# Side-chain swaps in a minibinder for a bacterial TRASH domain protein

A cysteine, the first of two in a row, sits in a loop at the site considered here. The target is a bacterial TRASH transcription regulator C-terminal domain-containing protein, and the binder has 82 residues. All structures and binding effects below are computed, not measured, and may be mistaken.

Target sequence: MAEAKSVRQVEASKVCMVNDTVFDRDQIAVEVGGKTYYGCCPMCKDRLNQDASIRKATDPISGAEVDKAAAIIGADESGKVYYFETEENLHKHMGH

Starting binder: DLAGMRELFRSEDGKFALYIYADRKRAMMKVRDGKEPYENSASARPMLAMLERNRDFIRELGGLSEAEADELIEKFKEVVAQ

Here is the predicted structure of the unmutated complex.
Amino acid sequence: MAEAKSVRQVEASKVCMVNDTVFDRDQIAVEVGGKTYYGCCPMCKDRLNQDASIRKATDPISGAEVDKAAAIIGADESGKVYYFETEENLHKHMGH
Amino acid sequence: DLAGMRELFRSEDGKFALYIYADRKRAMMKVRDGKEPYENSASARPMLAMLERNRDFIRELGGLSEAEADELIEKFKEVVAQ
């Protein structure tokens, strides 16, 4: 059983939005419809361009759909990222 | 490779490799998917967790067989545990 883990806010440019993981280096910027997404490789770039569902996530606090390009992003100790509508929701996840 | 990194795993077709730094605290993943290689790095435990969480994606990205993915994860677990 994994221990409860807090999240810390991370920059979107360090996140691969296809595998939802934060890394130690800048990811590839992918422009889609005037919005900027990030991916780790050409396969990720192609998927971000072609699949609208990969550009969306669910805020774990509110249950609302969030565009990953506009999300507030937090990462847990395992490097998994979560996408929040608001900084307030990220802080609720960190504190509770 | 350079600066105290060593290769922990390489796929049979050479498309995917994982390197570990000498201190075993950081890891680097390199993938040759076309014209130029891609590199990504993270702390070793988060990198292992990412591979376990995204096994199917990594298999697709690196062209790994089921057995190669098992070997990669097991070798990485051994090193991280030291």
């Amino acid at each position: 059983m994994a221990e409860a883990k807090s999240v810390r806010q991370v920059e979107a440019s360090k996140v691969c939005m296809v595998n939802d993981t934060v890394f130690d280096r800048d990811q590839i910027a992918v422009e889609v419809g005037g919005k900027t997404y990030y991916g780790c490789c050409p396969m990720c770039k192609d998927r971000l361009n072609q699949d609208a569902s990969i550009r969306k996530a669910t805020d774990p606090i509110s249950g609302a759909e969030v565009d990953k390009a506009a999300a507030i992003i937090g990462a847990d100790e395992s490097g998994k990222v979560y996408y929040f509508e608001t900084e307030e929701n990220l802080h609720k996840h960190m504190g509770h | 490779d350079l600066a105290g990194m060593r290769e922990l795993f390489r796929s049979e077709d050479g498309k995917f490799a994982l390197y570990i730094y000498a201190d075993r605290k950081r890891a680097m993943m390199k993938v040759r998917d076309g014209k130029e290689p891609y590199e990504n790095s993270a702390s070793a435990r988060p990198m292992l967790a990412m591979l376990e969480r995204n096994r199917d994606f990594i298999r697709e990205l690196g062209g790994l067989s089921e057995a190669e993915a098992d070997e990669l994860i097991e070798k990485f677990k051994e090193v991280v545990a030291q």

At the start, the binder's fourth strand runs along the target's Phe23–Gln27 loop. Its first helix faces target Thr21, Ser78 and Lys80, and its second covers a patch around target Cys40 and Met43. Each variant is made from the running best and compared with it.

## 1. P46N

In silico, the P46N variant's affinity improves over the starting design. Binder Pro46, in the first helix, only rests against target Ser78. Asparagine keeps that contact and adds a hydrogen bond to the backbone of target Glu77, a likely source of the gain. Binder Asn40 also picks up a bond to the target's Cys40 backbone. The swap is carried forward.

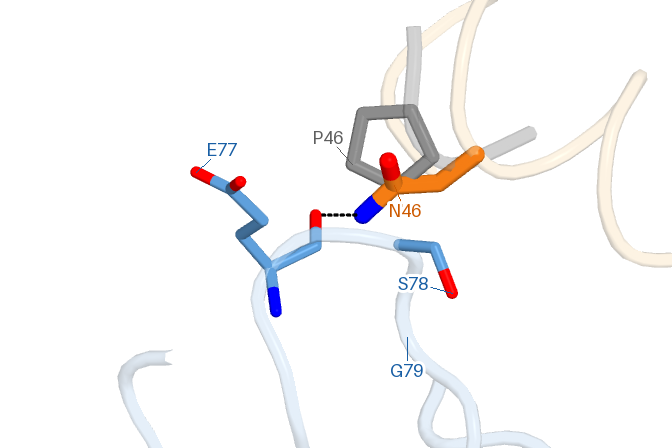
P46N near target Glu77, Ser78 and Gly79, with the old side chain gray, the new one orange and target residues blue. The close-ups each come from a single predicted structure, whose polar contacts are dashed; the discussion ignores those that don't recur across predictions.

## 2. A3E, A42I

When A3E and A42I are applied, binding should strengthen. Binder position 3 makes no lasting contact either way. On the fourth strand, Ala42 hardly reaches target Phe23, whereas the larger isoleucine packs against its ring. That plausibly outweighs losses elsewhere, including binder Glu39's salt bridge to target Arg25, though neither swap is tested alone. Both are kept.

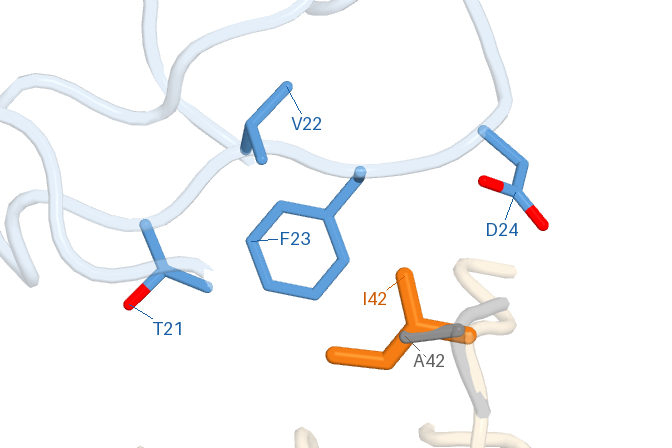
A42I beside target Val22, Phe23 and Asp24.

## 3. E39D, S41G, A49L, E60S

For E39D, S41G, A49L and E60S together, predicted binding worsens sharply. Binder Asp39 retains the backbone bond to target Arg25, Gly41 bonds to target Asp24, and Leu49 reaches target Ser78. Ser60, however, gives up most of the glutamate's packing on target Met43. That loss, or glycine loosening the strand, may be responsible, but the effects cannot be separated.

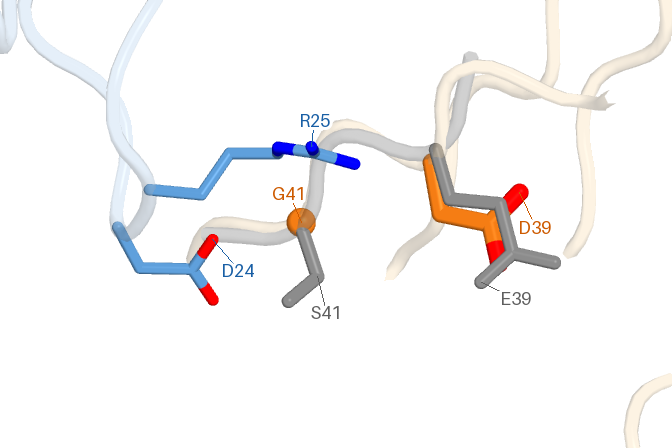
S41G and E39D opposite target Asp24 and Arg25.

## 4. R26N, N40T, M50L, R53E

The variant bearing R26N, N40T, M50L and R53E is a large predicted regression, with no reliable bound pose. It replaces binder Arg26, which pairs with target Asp24; Asn40, which bonds to target Gln27 and Cys40; Met50, which lies on target Asn19 and Thr21; and Arg53, which bonds to target Thr21 and Ser78. No single swap can be blamed.

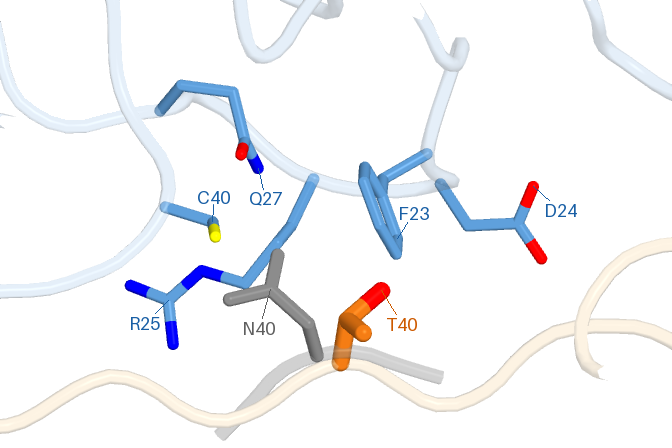
N40T, laid onto the earlier design's pose, near target Phe23, Gln27 and Cys40.

## 5. D1S, P37V, E39P, E74R

Applied to this binder, D1S, P37V, E39P and E74R are predicted to be beneficial. Of these positions only 39 touches the target steadily, and proline preserves its backbone bond to target Arg25, evidently through the carbonyl. Binder Phe57 gains target Asn19 but loses target Cys41. The contacts offer no clear explanation. All four swaps join the running best.

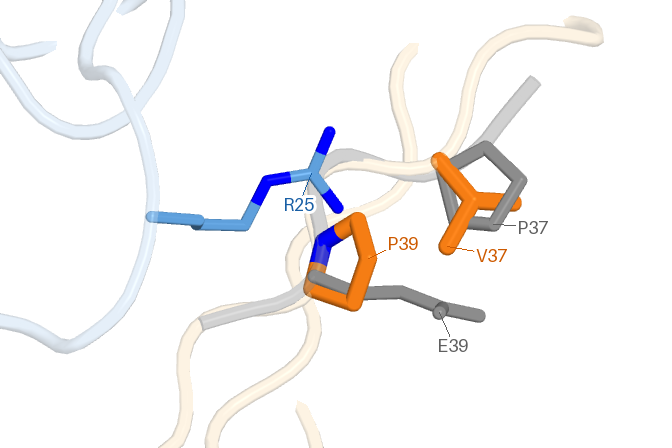
E39P and P37V near target Arg25.

## 6. F9L, N46P

With F9L and N46P, computed affinity decreases. Binder position 9 stays clear of the target. Restoring Pro46 removes the bond to the target's Glu77 backbone, and binder Phe57 slips off target Cys40. This mirrors variant 1, although F9L could contribute by altering the binder's fold.

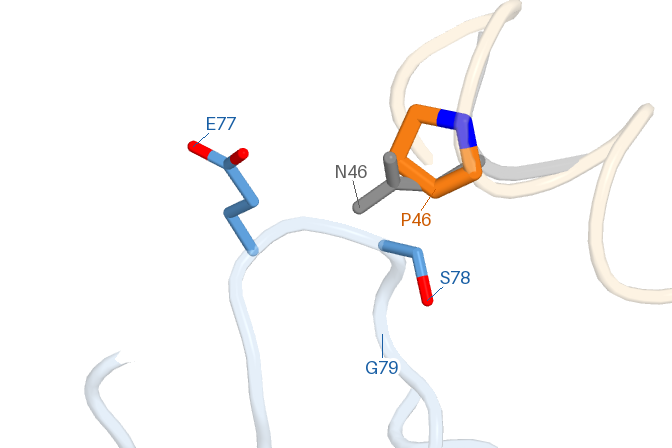
N46P beside target Glu77, Ser78 and Gly79.

## 7. Y38W, N54S

In silico, the affinity of the Y38W, N54S variant declines. On the binder's fourth strand, Trp38 keeps the tyrosine's contacts with target Ile28 and Pro42 but misses Cys41. In a binder loop, the shorter Ser54 loses the asparagine's bond to the target's Asn19 backbone. Either change could account for the decline.

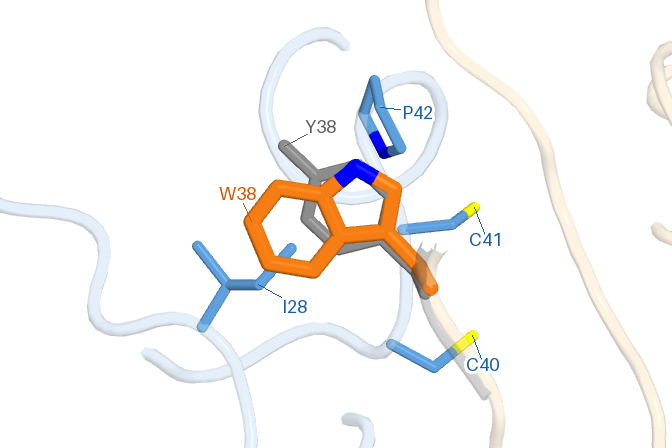
Y38W with target Ile28, Cys41 and Pro42.

## 8. R53M

When R53M is applied, binding should weaken greatly, and the binder can no longer be placed with confidence. Binder Arg53 hydrogen-bonds to target Thr21 and Ser78 while lying against Lys80. Methionine is also long but has no side-chain donors, which suggests that this spot needs polar bonding as well as reach.

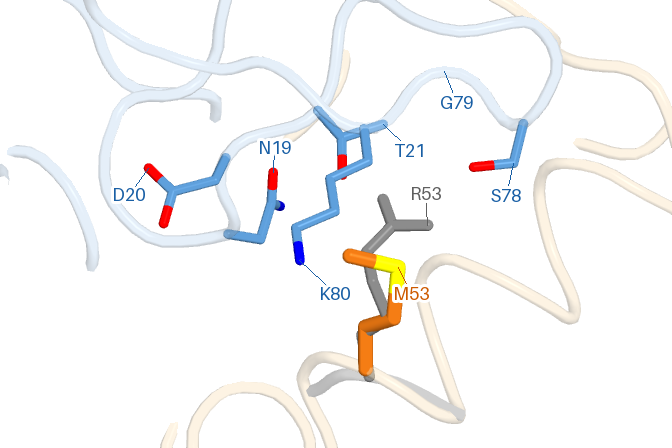
R53M, laid onto the earlier design's pose, near target Thr21, Ser78 and Lys80.

## 9. N54A, L61F

For N54A with L61F, modelled binding worsens severely. Binder Ala54 still touches target Asn19 but cannot bond to its backbone. In the second helix, Phe61 extends the leucine's contact with target Met43 to Cys41 and Cys44. Meanwhile binder Phe57 loses target Cys40 and Met43, and Arg53 loses its bond to target Ser78. The added ring may crowd out its neighbor, though N54A is not excluded as the cause.

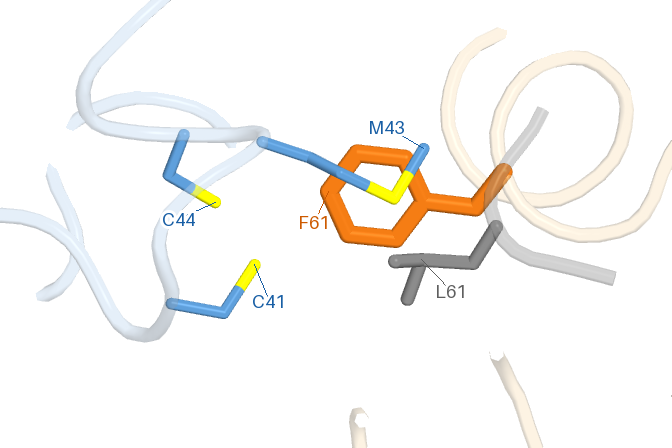
L61F against target Cys41, Met43 and Cys44.

## 10. E3A, N46P

The variant bearing E3A and N46P is a predicted regression from the running best. Binder position 3 remains away from the interface. As in variant 6, Pro46 forfeits the bond to target Glu77 and binder Phe57 leaves target Cys40. The recurrence with a different companion swap points to position 46.

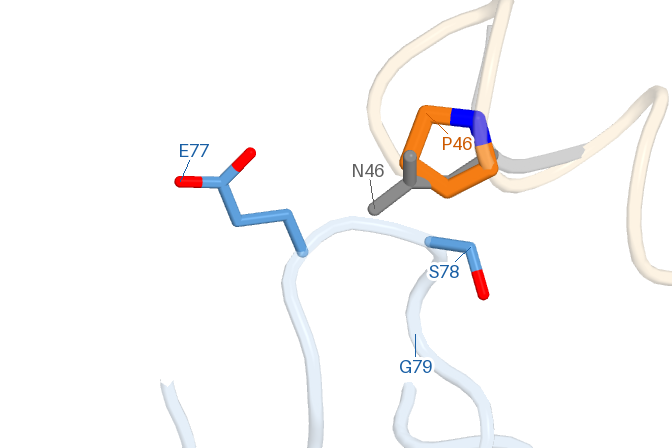
N46P with target Glu77, Ser78 and Gly79.

## 11. Y38L, A49Y

Applied together, Y38L and A49Y are predicted to be highly detrimental, and no dependable pose emerges. Leucine may be too small to span target Ile28, Cys41 and Pro42 as binder Tyr38 does. Alternatively, tyrosine may not fit where binder Ala49 just brushes target Ser78.

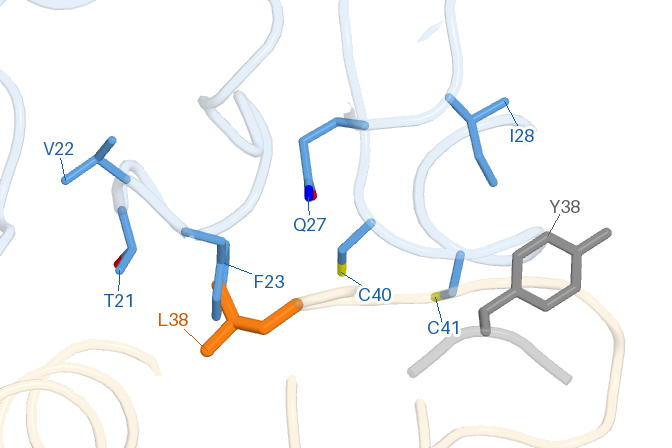
Y38L, laid onto the earlier design's pose, near target Ile28, Cys40 and Cys41.

## 12. N46Y

The N46Y variant's computed affinity decreases. Binder Tyr46 spreads over target Glu77, Ser78 and Gly79 but lacks the asparagine's bond to the Glu77 backbone. Taken with the proline variants, this suggests that the target's loop values a well-placed hydrogen bond over broader coverage.

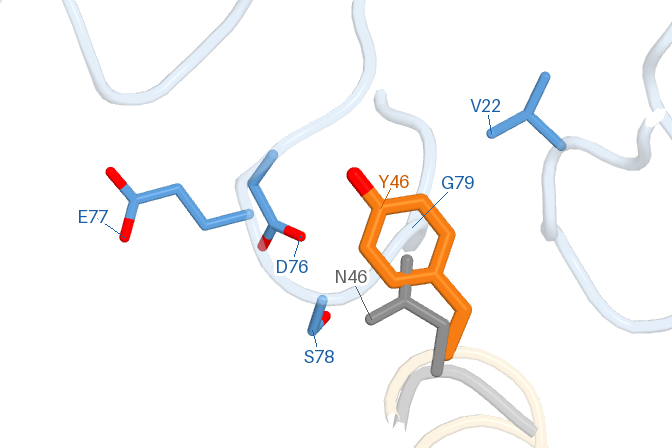
N46Y over target Glu77, Ser78 and Gly79.

## 13. Y38I, N46S, R53Y, L61F

In silico, combining Y38I, N46S, R53Y and L61F lowers affinity steeply and leaves the pose uncertain. The binder loses the ring that covers target Pro42, the amide that bonds to target Glu77 and the arginine that bridges target Thr21 and Ser78, while adding bulk near target Met43. Given variant 8, replacing Arg53 might suffice on its own.

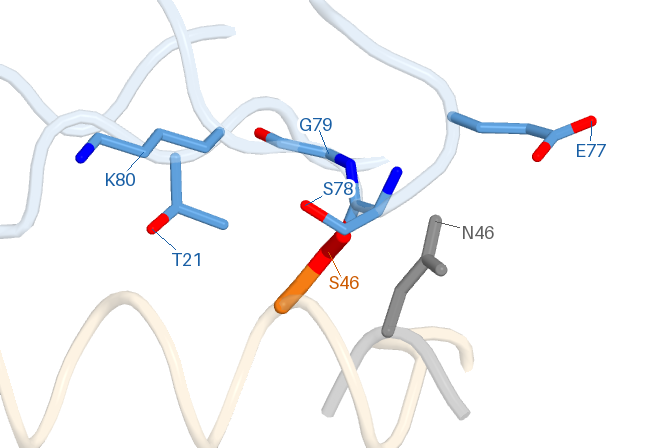
N46S near target Glu77, Ser78 and Gly79.

## 14. R26T, N40V

When R26T and N40V are applied, binding should weaken markedly. On the binder's third strand, Thr26 cannot replace the arginine's salt bridge to target Asp24. Val40 still packs against target Phe23 but loses the asparagine's bonds to target Gln27 and the Cys40 backbone. Both polar losses probably matter, in unknown proportion.

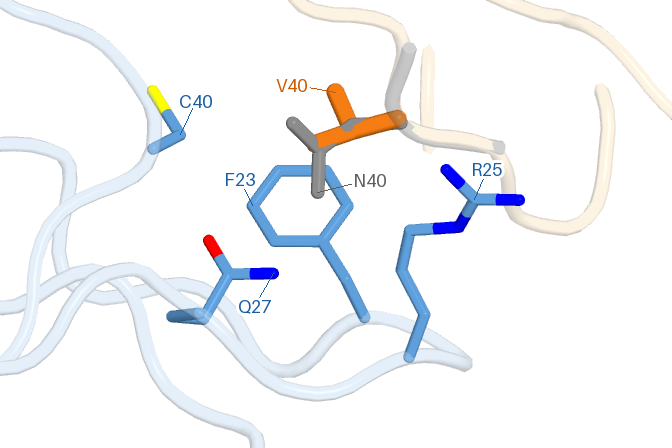
N40V among target Phe23, Arg25, Gln27 and Cys40.

## 15. F57Y

With F57Y alone, predicted binding worsens sharply. Binder Phe57, in the second helix, sits among target Val18, Asn19, Cys40, Met43 and Cys44. Tyrosine keeps only Val18 and Asn19. The sulfur-rich, largely nonpolar pocket apparently has no room or partner for the added hydroxyl.

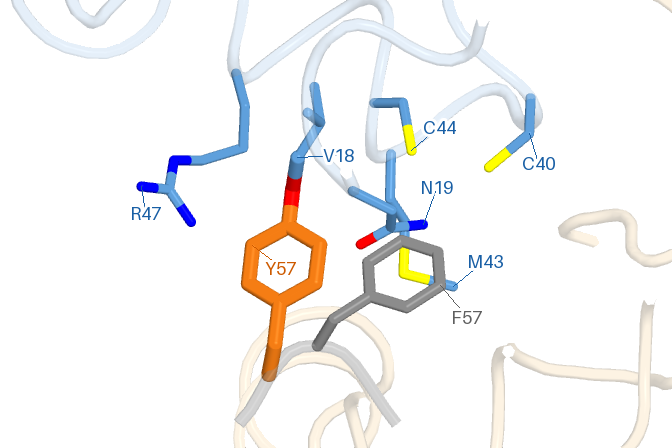
F57Y with target Val18, Asn19, Cys40, Met43 and Cys44.

## 16. N40E

The N40E variant is a large predicted regression, without a trustworthy pose. Binder Asn40 tucks against target Phe23 and bonds to target Gln27 and the Cys40 backbone. Glutamate is longer, charged and unable to donate such bonds. Since the threonine and valine variants also fare poorly, albeit with other swaps, the site seems to need this compact amide.

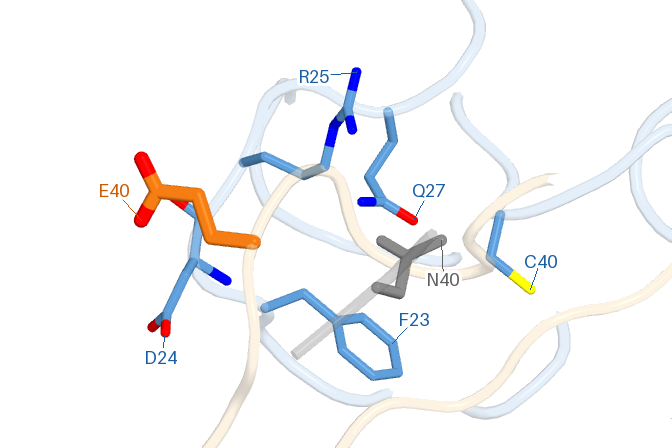
N40E, laid onto the earlier design's pose, near target Phe23, Gln27 and Cys40.

## 17. P39F, R53H

Applied to this binder, P39F and R53H are predicted to be detrimental. Binder Phe39 keeps the backbone bond to target Arg25. His53 only grazes target Lys80 and makes neither of the arginine's hydrogen bonds, and binder Asn46 loses its bond to target Glu77. Histidine is polar but probably too short, although P39F may share responsibility.

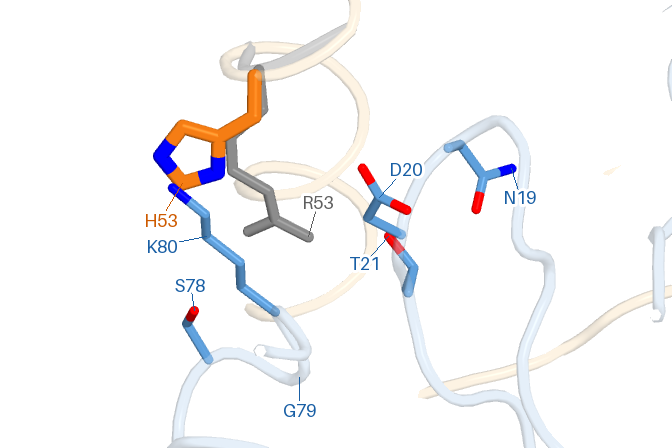
R53H near target Thr21, Ser78 and Lys80.

## The resulting design

The best design overall is variant 5, which carries D1S, A3E, P37V, E39P, A42I, P46N and E74R. It is predicted to bind far better than the starting design, with a confidently modelled interface.

Final binder: SLEGMRELFRSEDGKFALYIYADRKRAMMKVRDGKEVYPNSISARNMLAMLERNRDFIRELGGLSEAEADELIRKFKEVVAQ

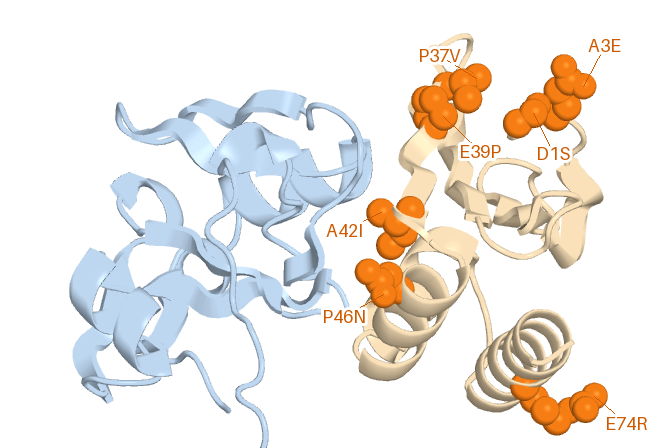
The whole final complex, with the target pale blue, the binder pale orange and side chains that differ from the start as orange spheres.

## What the target favors

The predictions favor three binder residues most clearly: an unsubstituted phenyl ring at 57 for the target's cysteine and methionine pocket, a compact amide at 40 for target Gln27 and Cys40, and a long hydrogen-bond donor, arginine, at 53 for target Thr21 and Ser78. Asparagine at 46, bonding to the target's Glu77 backbone, is preferred over proline or tyrosine.

Evidence from combined swaps less firmly supports binder Arg26 opposite target Asp24, Ile42 on target Phe23, Tyr38 over target Pro42, Asn54 at target Asn19, and Glu60 and Leu61 on target Met43. Binder position 39 keeps its backbone bond with every side chain tried.

The changes to avoid are a hydroxyl at 57, an acidic side chain at 40, a nonpolar or short residue at 53 and, probably, extra bulk at 61. In these models, added packing does not make up for the loss of a well-placed side-chain hydrogen bond.